Nanobody design against a Bacteroidota redoxin domain protein

The nanobody covers a patch of strands, loops and helices on a redoxin domain-containing protein from a Bacteroidota bacterium, where hydrophobic side chains lie among polar and charged ones. Structures and outcomes alike are computed, not measured: each binding change reflects how a structure predictor judges the variant's interface.

Target: MKMSLITIVLSMIMFFGSTAQNTLGEIPNFILFNPDNTVFTNRNLAADRASLFVFFDVTCDHCQHAVSILSTRSKECEKLDIYLISLDNIASVNDFINKYGKDLVNRKNVIVLQDLMNQFIKNFKPNKYPSVYLYSPEKKLILHDEEDLDLEKLFTIISASKK

Starting nanobody: QVQLQESGGGLVQAGGSLRLTCALSERTSSDLVVGWFRQPPGKEREFVASLDWSDGDTHYTDSVKGRFTISRDNAENTLYLQMNSLKTEDTAVYYCAAVNLSFRRGERRKLYWGQGTQVTVSS

The two are predicted to dock like this:
């Protein structure tokens, strides 16, 4: 019973990742819209930066909490691009972000996008709000999370990747 | 730049059917994505259905699945919305919209809208 601790840990890590990540291992194609109604597609993603997609609704209490955590901890996220994606109108989204995400406003790595043609729902298939997707700079899925309301898994991964 | 012209709106009783037509001015390309939106009275414009012109892939908002069908006619450069089993909640101004994703140097792509056509479903 003196199997290597490394083997047990690797098995547990692979077991946790096998059910959720196989469906979305690469970023699906999407057509999203900037607030000025111009297109944002996969071609607009930076080639050398991680991408965090946050699908939210302005009336969702859990979304308020998630955005407030991202705001409070925004300096830990400077090396990744954050995409705040909503079906809601831009005025409501701006009010939401100004209220709950003050430290995200006007950051160059934070981009607000509207899912006007339901392409995020169609291709990313979120099950509830908020839905969080972290992709590596190589555009491979690192984390899809809809259960950790405090975003602790996300920030553990962000902290580890700085090394 | 895509120009869009809707037609086929009108008054219809609940349970009835209506087909909306959207004529596209630009010859379609493999990179065109089109859709139907609607604006109910006193509400914001909302998504109804989309179609990727390249492969015919479609998507519908939940409230219209099984009742509405988006389709195209490549030869006529036309988008359709077949609306069956209409409900009073379907009363809205319906807009077609399109975005051409083909690369063009120095040009930002936008979502372009038609002028809208009124659909009224009476009880």
């Amino acid at each position: 019973m003196k199997m290597s601790l490394i083997t047990i840990v690797l098995s547990m890590i692979m077991f946790f990742g096998s059910t959720a990540q196989n469906t979305l291992g690469e970023i699906p194609n999407f057509i999203l819209f900037n607030p000025d109604n111009t297109v944002f597609t996969n071609r607009n993603l930076a080639a050398d930066r991680a991408s965090l997609f946050v699908f939210f609704d302005v009336t969702c209490d859990h979304c308020q909490h998630a955005v407030s955590i991202l705001s409070t901890r925004s300096k830990e996220c400077e090396k990744l691009d954050i995409y705040l994606i909503s079906l809601d109108n831009i005025a409501s989204v701006n009010d939401f972000i100004n209220k709950y995400g003050k430290d995200l406003v006007n950051r160059k790595n934070v981009i607000v996008l509207q899912d006007l043609m339901n392409q995020f729902i169609k291709n990313f298939k979120p099950n509830k709000y908020p839905s969080v997707y972290l992709y590596s700079p190589e555009k491979k899925l690192i984390l899809h999370d809809e259960e950790d309301l405090d975003l602790e898994k996300l920030f553990t991964i962000i902290s580890a990747s700085k090394k | 730049q895509v120009q869009l012209q809707e037609s086929g709106g009108g008054l219809v009783q609940a349970g009835g059917s209506l087909r909306l037509t959207c004529a596209l001015s630009e010859r379609t390309s493999s990179d065109l994505v089109v859709g139907w939106f609607r604006q109910p009275p006193g509400k914001e414009r909302e998504f109804v259905a989309s179609l990727d012109w390249s492969d015919g892939d479609t998507h519908y908002t939940d409230s219209v699945k099984g009742r509405f069908t988006i389709s195209r006619d490549n030869a006529e450069n036309t988008l359709y919305l077949q609306m069956n089993s209409l409900k009073t909640e379907d009363t809205a101004v319906y807009y077609c919209a399109a975005v051409n994703l083909s690369f063009r140097r120095g040009e930002r792509r936008k979502l372009y809208w038609g002028q809208g056509t009124q659909v009224t479903v009476s009880s």

Numbering is sequential along each chain, with no antibody scheme. Initially, the binder's CDR3 runs along target Thr38 and Val39, CDR1 and the framework meet target Met117, and CDR2 reaches target Lys122. Each candidate is compared with the template, the best design so far.

Candidate 1. Introduced into the binder, V34E and L111M sharply compromise predicted affinity. Binder Leu111 in CDR3 rests on target Phe33 and Met117, while binder Val34 in CDR1 only grazes Met117. The variant has no reliable docking geometry. Either a charge near this hydrophobic patch or the loss of leucine's branched shape could be responsible.

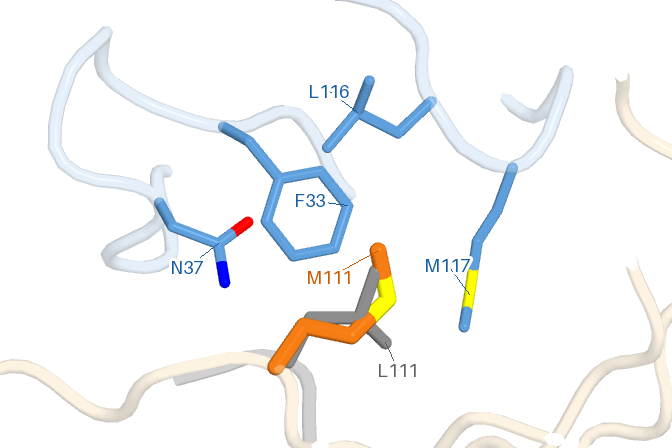
L111M beside target Phe33, Asn37, Leu116 and Met117, with the old side chain gray, the new one orange and target residues blue. These views use one predicted model apiece and draw its polar contacts as dashes; only those that persist from model to model count as bonds in the text.

Candidate 2. Predicted binding after L101A and R108D is much weaker. In CDR3, binder Leu101 lies against target Ile31 and Val39, and binder Arg108 hydrogen-bonds to target Thr38. The variant cannot be placed with confidence. Alanine removes hydrophobic bulk and aspartate shortens the side chain and reverses its charge, so both are plausible causes.

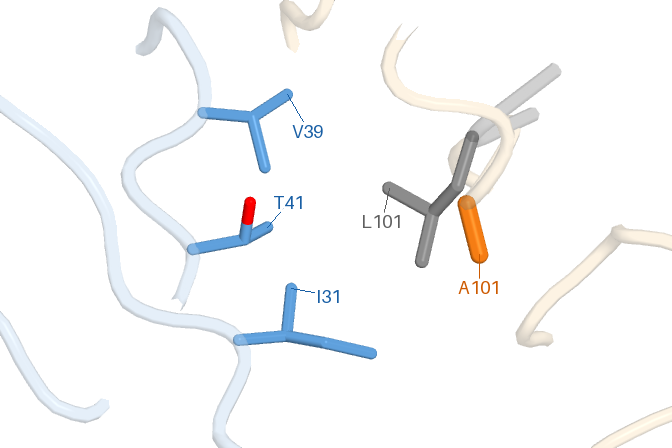
L101A, overlaid on the template's pose, with target Ile31, Val39 and Thr41.

Candidate 3. With V34S and F103L, the binder likely ranks below the template. Binder Ser34 grazes target Met117 as valine does. In CDR3, leucine loses the light touch of binder Phe103 on target Arg43, and binder Arg109 now lies close to that arginine. Repulsion between the two positive charges may contribute.

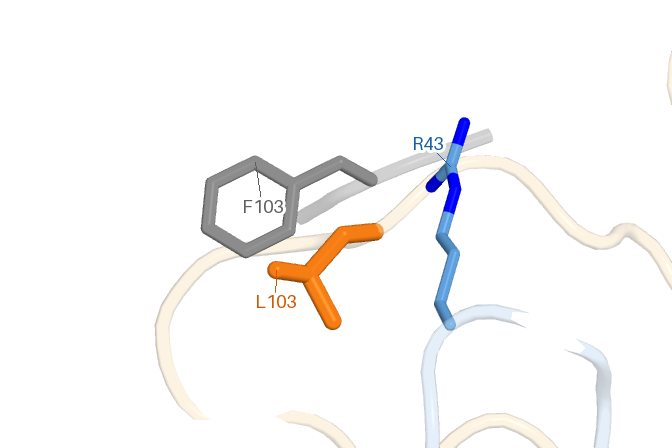
F103L with target Arg43.

Candidate 4. If S50A, H59Y and L111T are tested together, they should come out far behind the template. In CDR2, binder Ser50 skims target Met117 and Gln119, and binder His59 leans on target Asn118 and Lys122. No dependable pose emerges. Threonine at binder 111 would offer target Phe33 less hydrophobic surface, though the edits cannot be separated.

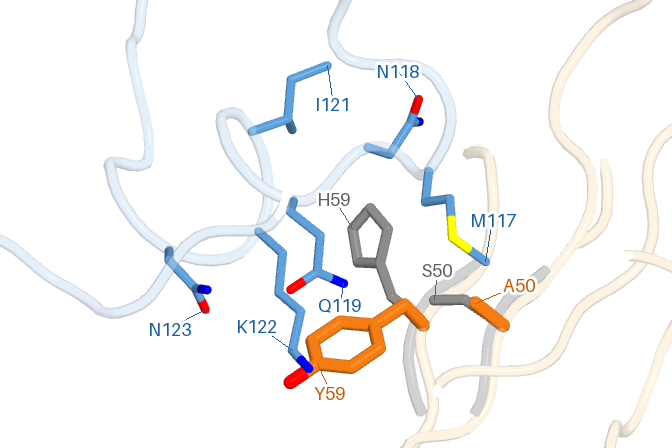
H59Y and S50A, overlaid on the template's pose, near target Met117, Asn118, Gln119 and Lys122.

Candidate 5. The CDR3 pair R109L and K110F is classed as affinity-neutral in the prediction. Binder Leu109 keeps arginine's packing and backbone hydrogen bond with target Val39, and binder Phe110 sits on target Thr38 as lysine does. Binder Leu101 loses touch with Val39. Neither positive charge seems necessary, which fits a contact made partly through the main chain. The template stays.

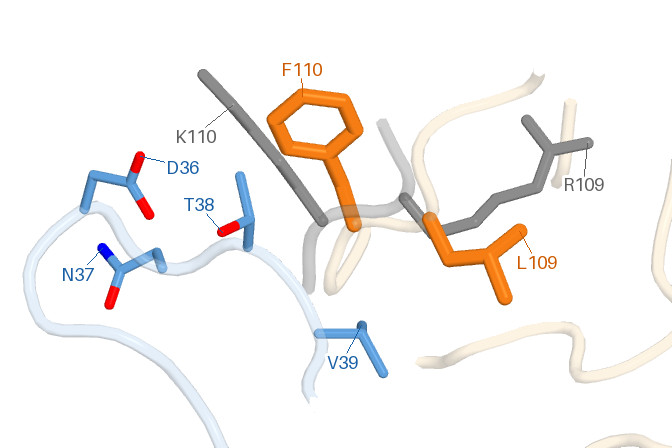
R109L and K110F along target Asp36, Asn37, Thr38 and Val39.

Candidate 6. Together, S50K, L101M and L111T greatly reduce modelled affinity, and the docking becomes uncertain. These edits replace the binder leucines covering target Ile31, Val39, Phe33 and Met117, and put a long, charged side chain where serine skims Met117. Poorer packing or crowding could each account for the loss.

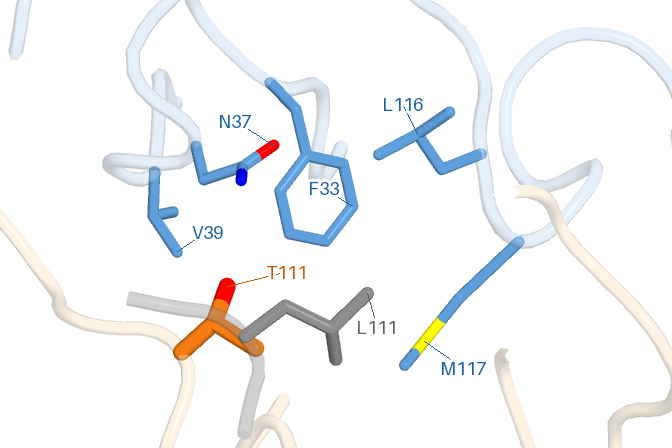
L111T with target Phe33, Asn37, Val39, Leu116 and Met117.

Candidate 7. Binding after R108K and L111R is expected to be far weaker, with no settled pose. Lysine keeps the charge of binder Arg108 but may not reproduce its hydrogen bond to target Thr38. Arginine at binder 111 brings a charge to target Phe33 and Met117, probably a poor match for their nonpolar surfaces.

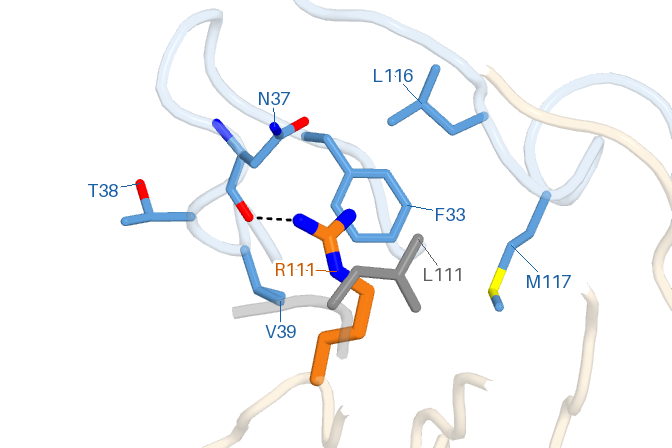
L111R with target Phe33, Asn37, Val39 and Met117.

Candidate 8. With V33E and R109S, the binder is predicted to rank above the template. In CDR1, binder Glu33 keeps valine's contacts with target Ile31 and Met117 and adds a hydrogen bond to target Gln119. Its methylene groups can pack while its carboxylate reaches a polar partner. Binder Ser109 stops packing on target Val39 but retains the backbone bond, and binder Leu101 also leaves Val39. The new bond is a plausible source of the gain, though neither edit is tried alone. Both enter the template.

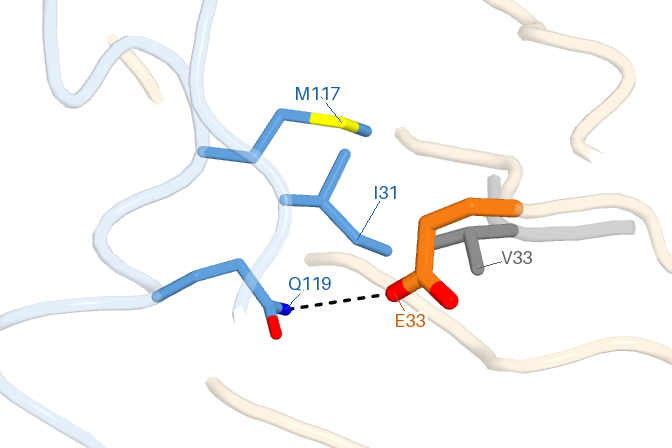
V33E with target Ile31, Met117 and Gln119.

Candidate 9. If tested, V34F with H59Q should fall well behind the new template. The prediction finds no convincing placement. Glutamine removes the binder histidine ring that lies on target Asn118 and Lys122. Binder Val34 hardly meets target Met117, so a bulky phenylalanine there might instead disturb the nanobody's own packing.

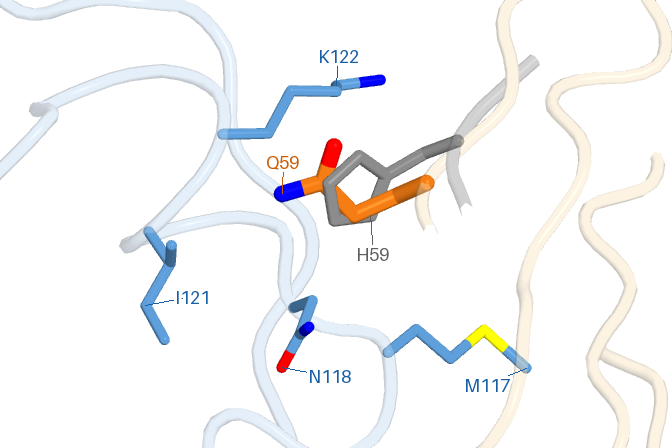
H59Q with target Met117, Asn118, Ile121 and Lys122.

Candidate 10. The prediction classes G35D with S50H as strongly affinity-reducing, and yields no trustworthy pose. Binder Gly35 in CDR1 and Ser50 both just brush target Met117. Their small size may leave room for the methionine, which aspartate and histidine could crowd.

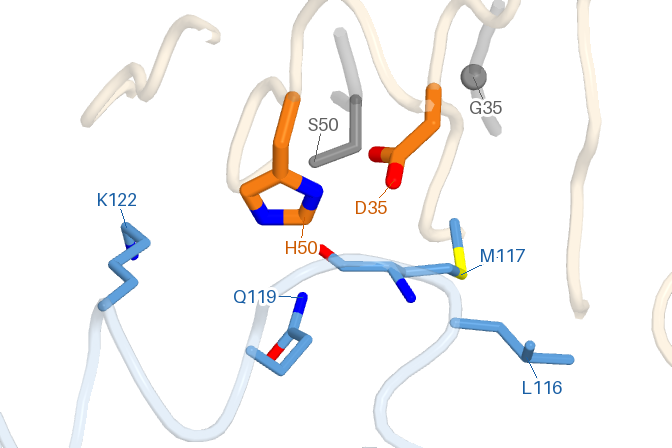
S50H and G35D near target Leu116, Met117, Gln119 and Lys122.

Candidate 11. Placed in CDR2, D57W and H59Y lower predicted affinity substantially. Binder Asp57 forms a salt bridge with target Lys122, whereas tryptophan only packs against Lys122 and Asn118. Binder Tyr59 keeps Asn118 but trades Lys122 for target Ile121. Binder Asp52 and Asp55 pick up the lysine, yet binder Glu33, Phe47 and Val99 lose contact with target Ile31, Met117 and Val39, respectively. The larger rings appear to shift the binder at the expense of hydrophobic packing.

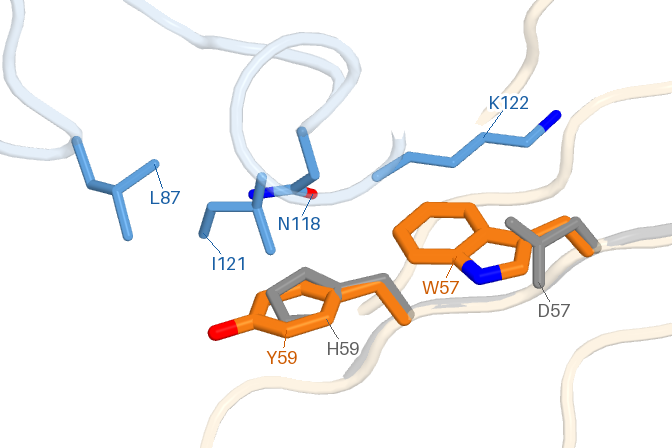
H59Y and D57W near target Asn118, Ile121 and Lys122, with the old binder overlaid on the new pose.

Candidate 12. Modelled binding after V34I and L111Y is much weaker, and the binder's position is unresolved. In this template, binder Leu111 sits on target Phe33 and makes a backbone hydrogen bond with target Asn37. Tyrosine may be too large to preserve that arrangement. Isoleucine is a modest change beside target Met117, but its effect is not isolated.

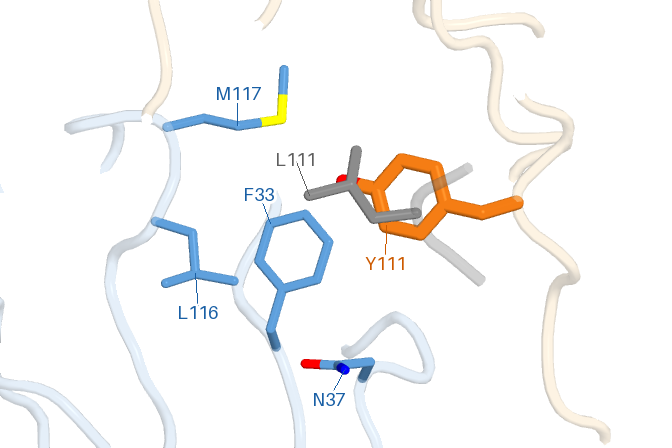
L111Y with target Phe33, Asn37, Leu116 and Met117.

Candidate 13. With D57W and L111M, the binder likely ranks far below the template, again without a credible pose. The edits remove the carboxylate paired with target Lys122 and reshape the side chain on target Phe33. Each has already appeared in a candidate predicted to bind poorly, so either could be at fault.

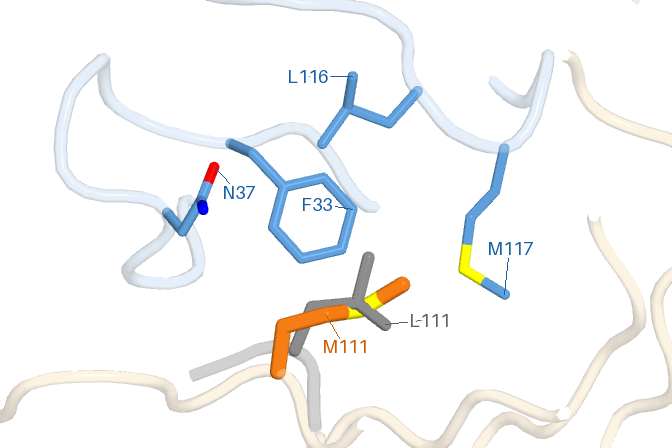
L111M, overlaid on the template's pose, with target Phe33, Asn37, Leu116 and Met117.

Candidate 14. If T28I, L32Y and K110Y are tested together, they should come out ahead of the template. Binder positions 28 and 32 in CDR1 make no lasting target contact before or after. Binder Tyr110 keeps lysine's packing on target Thr38 but not on Asn37. Elsewhere, binder His59 gains a hydrogen bond to the backbone of target Asn118, and binder Phe103 exchanges packing on target Arg43 for a backbone hydrogen bond. The edited residues' own contacts do not explain the gain, which may come from loop positioning. All three edits are carried forward.

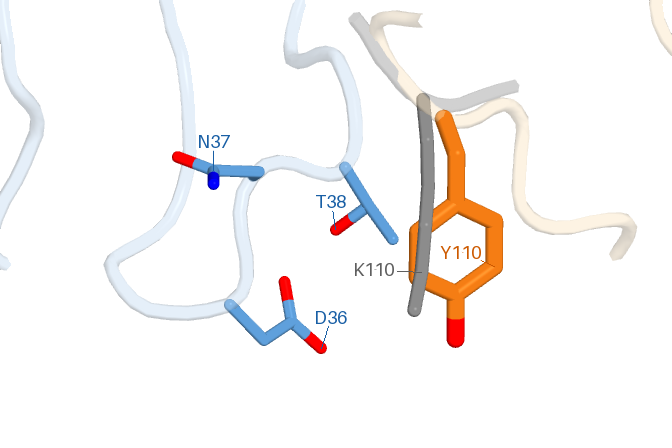
K110Y with target Asp36, Asn37 and Thr38.

Candidate 15. D57W with R108T is classed as strongly affinity-reducing in the model. Binder Arg108 in the current template has a salt bridge to target Asp36 and a hydrogen bond to target Thr38, while threonine keeps only packing on Thr38. Binder Trp57 touches target Lys122 without pairing with its charge. Losing both salt bridges probably outweighs the packing that binder Ser109 gains on target Val39.

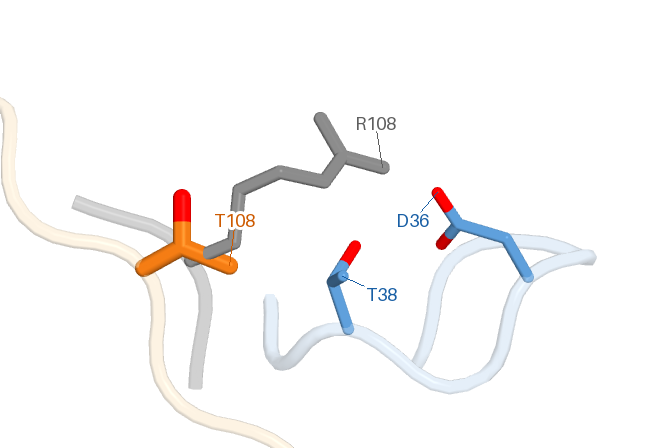
R108T with target Asp36 and Thr38.

Candidate 16. Introduced together, H59R and Y110M compromise predicted affinity. Binder Arg59 loses histidine's packing and hydrogen bond with target Asn118 and lies against target Gln119 and Lys122, bringing like charges together. Binder Met110 keeps target Thr38 and adds Asn37. The lost bond and the repulsion make position 59 the likelier cause.

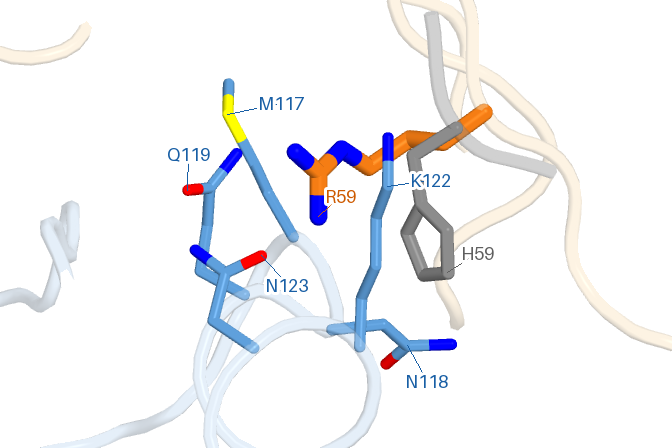
H59R with target Met117, Asn118, Gln119 and Lys122.

The best design is candidate 14, carrying T28I, L32Y, V33E, R109S and K110Y. It is predicted to bind far better than the start, with moderate confidence in the modelled interface.

Final nanobody: QVQLQESGGGLVQAGGSLRLTCALSERISSDYEVGWFRQPPGKEREFVASLDWSDGDTHYTDSVKGRFTISRDNAENTLYLQMNSLKTEDTAVYYCAAVNLSFRRGERSYLYWGQGTQVTVSS

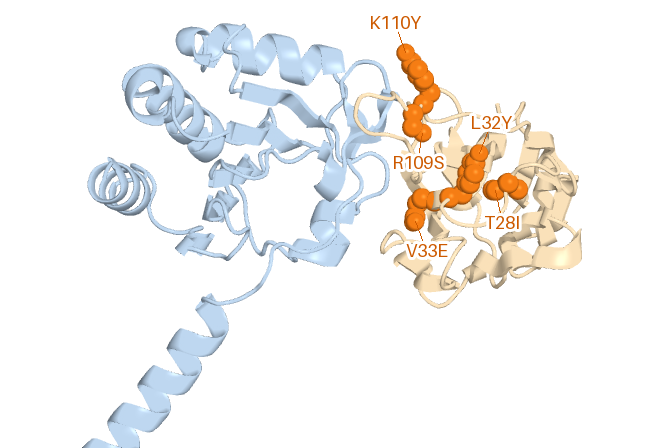
The final complex, with the target pale blue, the binder pale orange and side chains that differ from the start as orange spheres.

The predictions favor hydrophobic cover for target Ile31, Phe33, Val39, Leu116 and Met117, supplied by binder Phe37, Phe47, Val99, Leu101, Phe103 and Leu111. Around this they favor matched polar partners: binder Glu33 for target Gln119, Asp57 for target Lys122, His59 for the backbone of target Asn118, and Arg108 for target Asp36 and Thr38. CDR3 also bonds through its backbone to target Asn37 and Val39. Binder 109 accepts arginine, leucine or serine, and binder 110 accepts lysine or an aromatic ring.

The predictions disfavor every tried replacement of binder Leu111, Leu101, Val34 and Ser50, along with added bulk at binder 35, aromatic bulk in place of Asp57, and positive charge close to target Lys122 or Arg43. Because every candidate combines edits, these preferences remain inferences about the individual positions.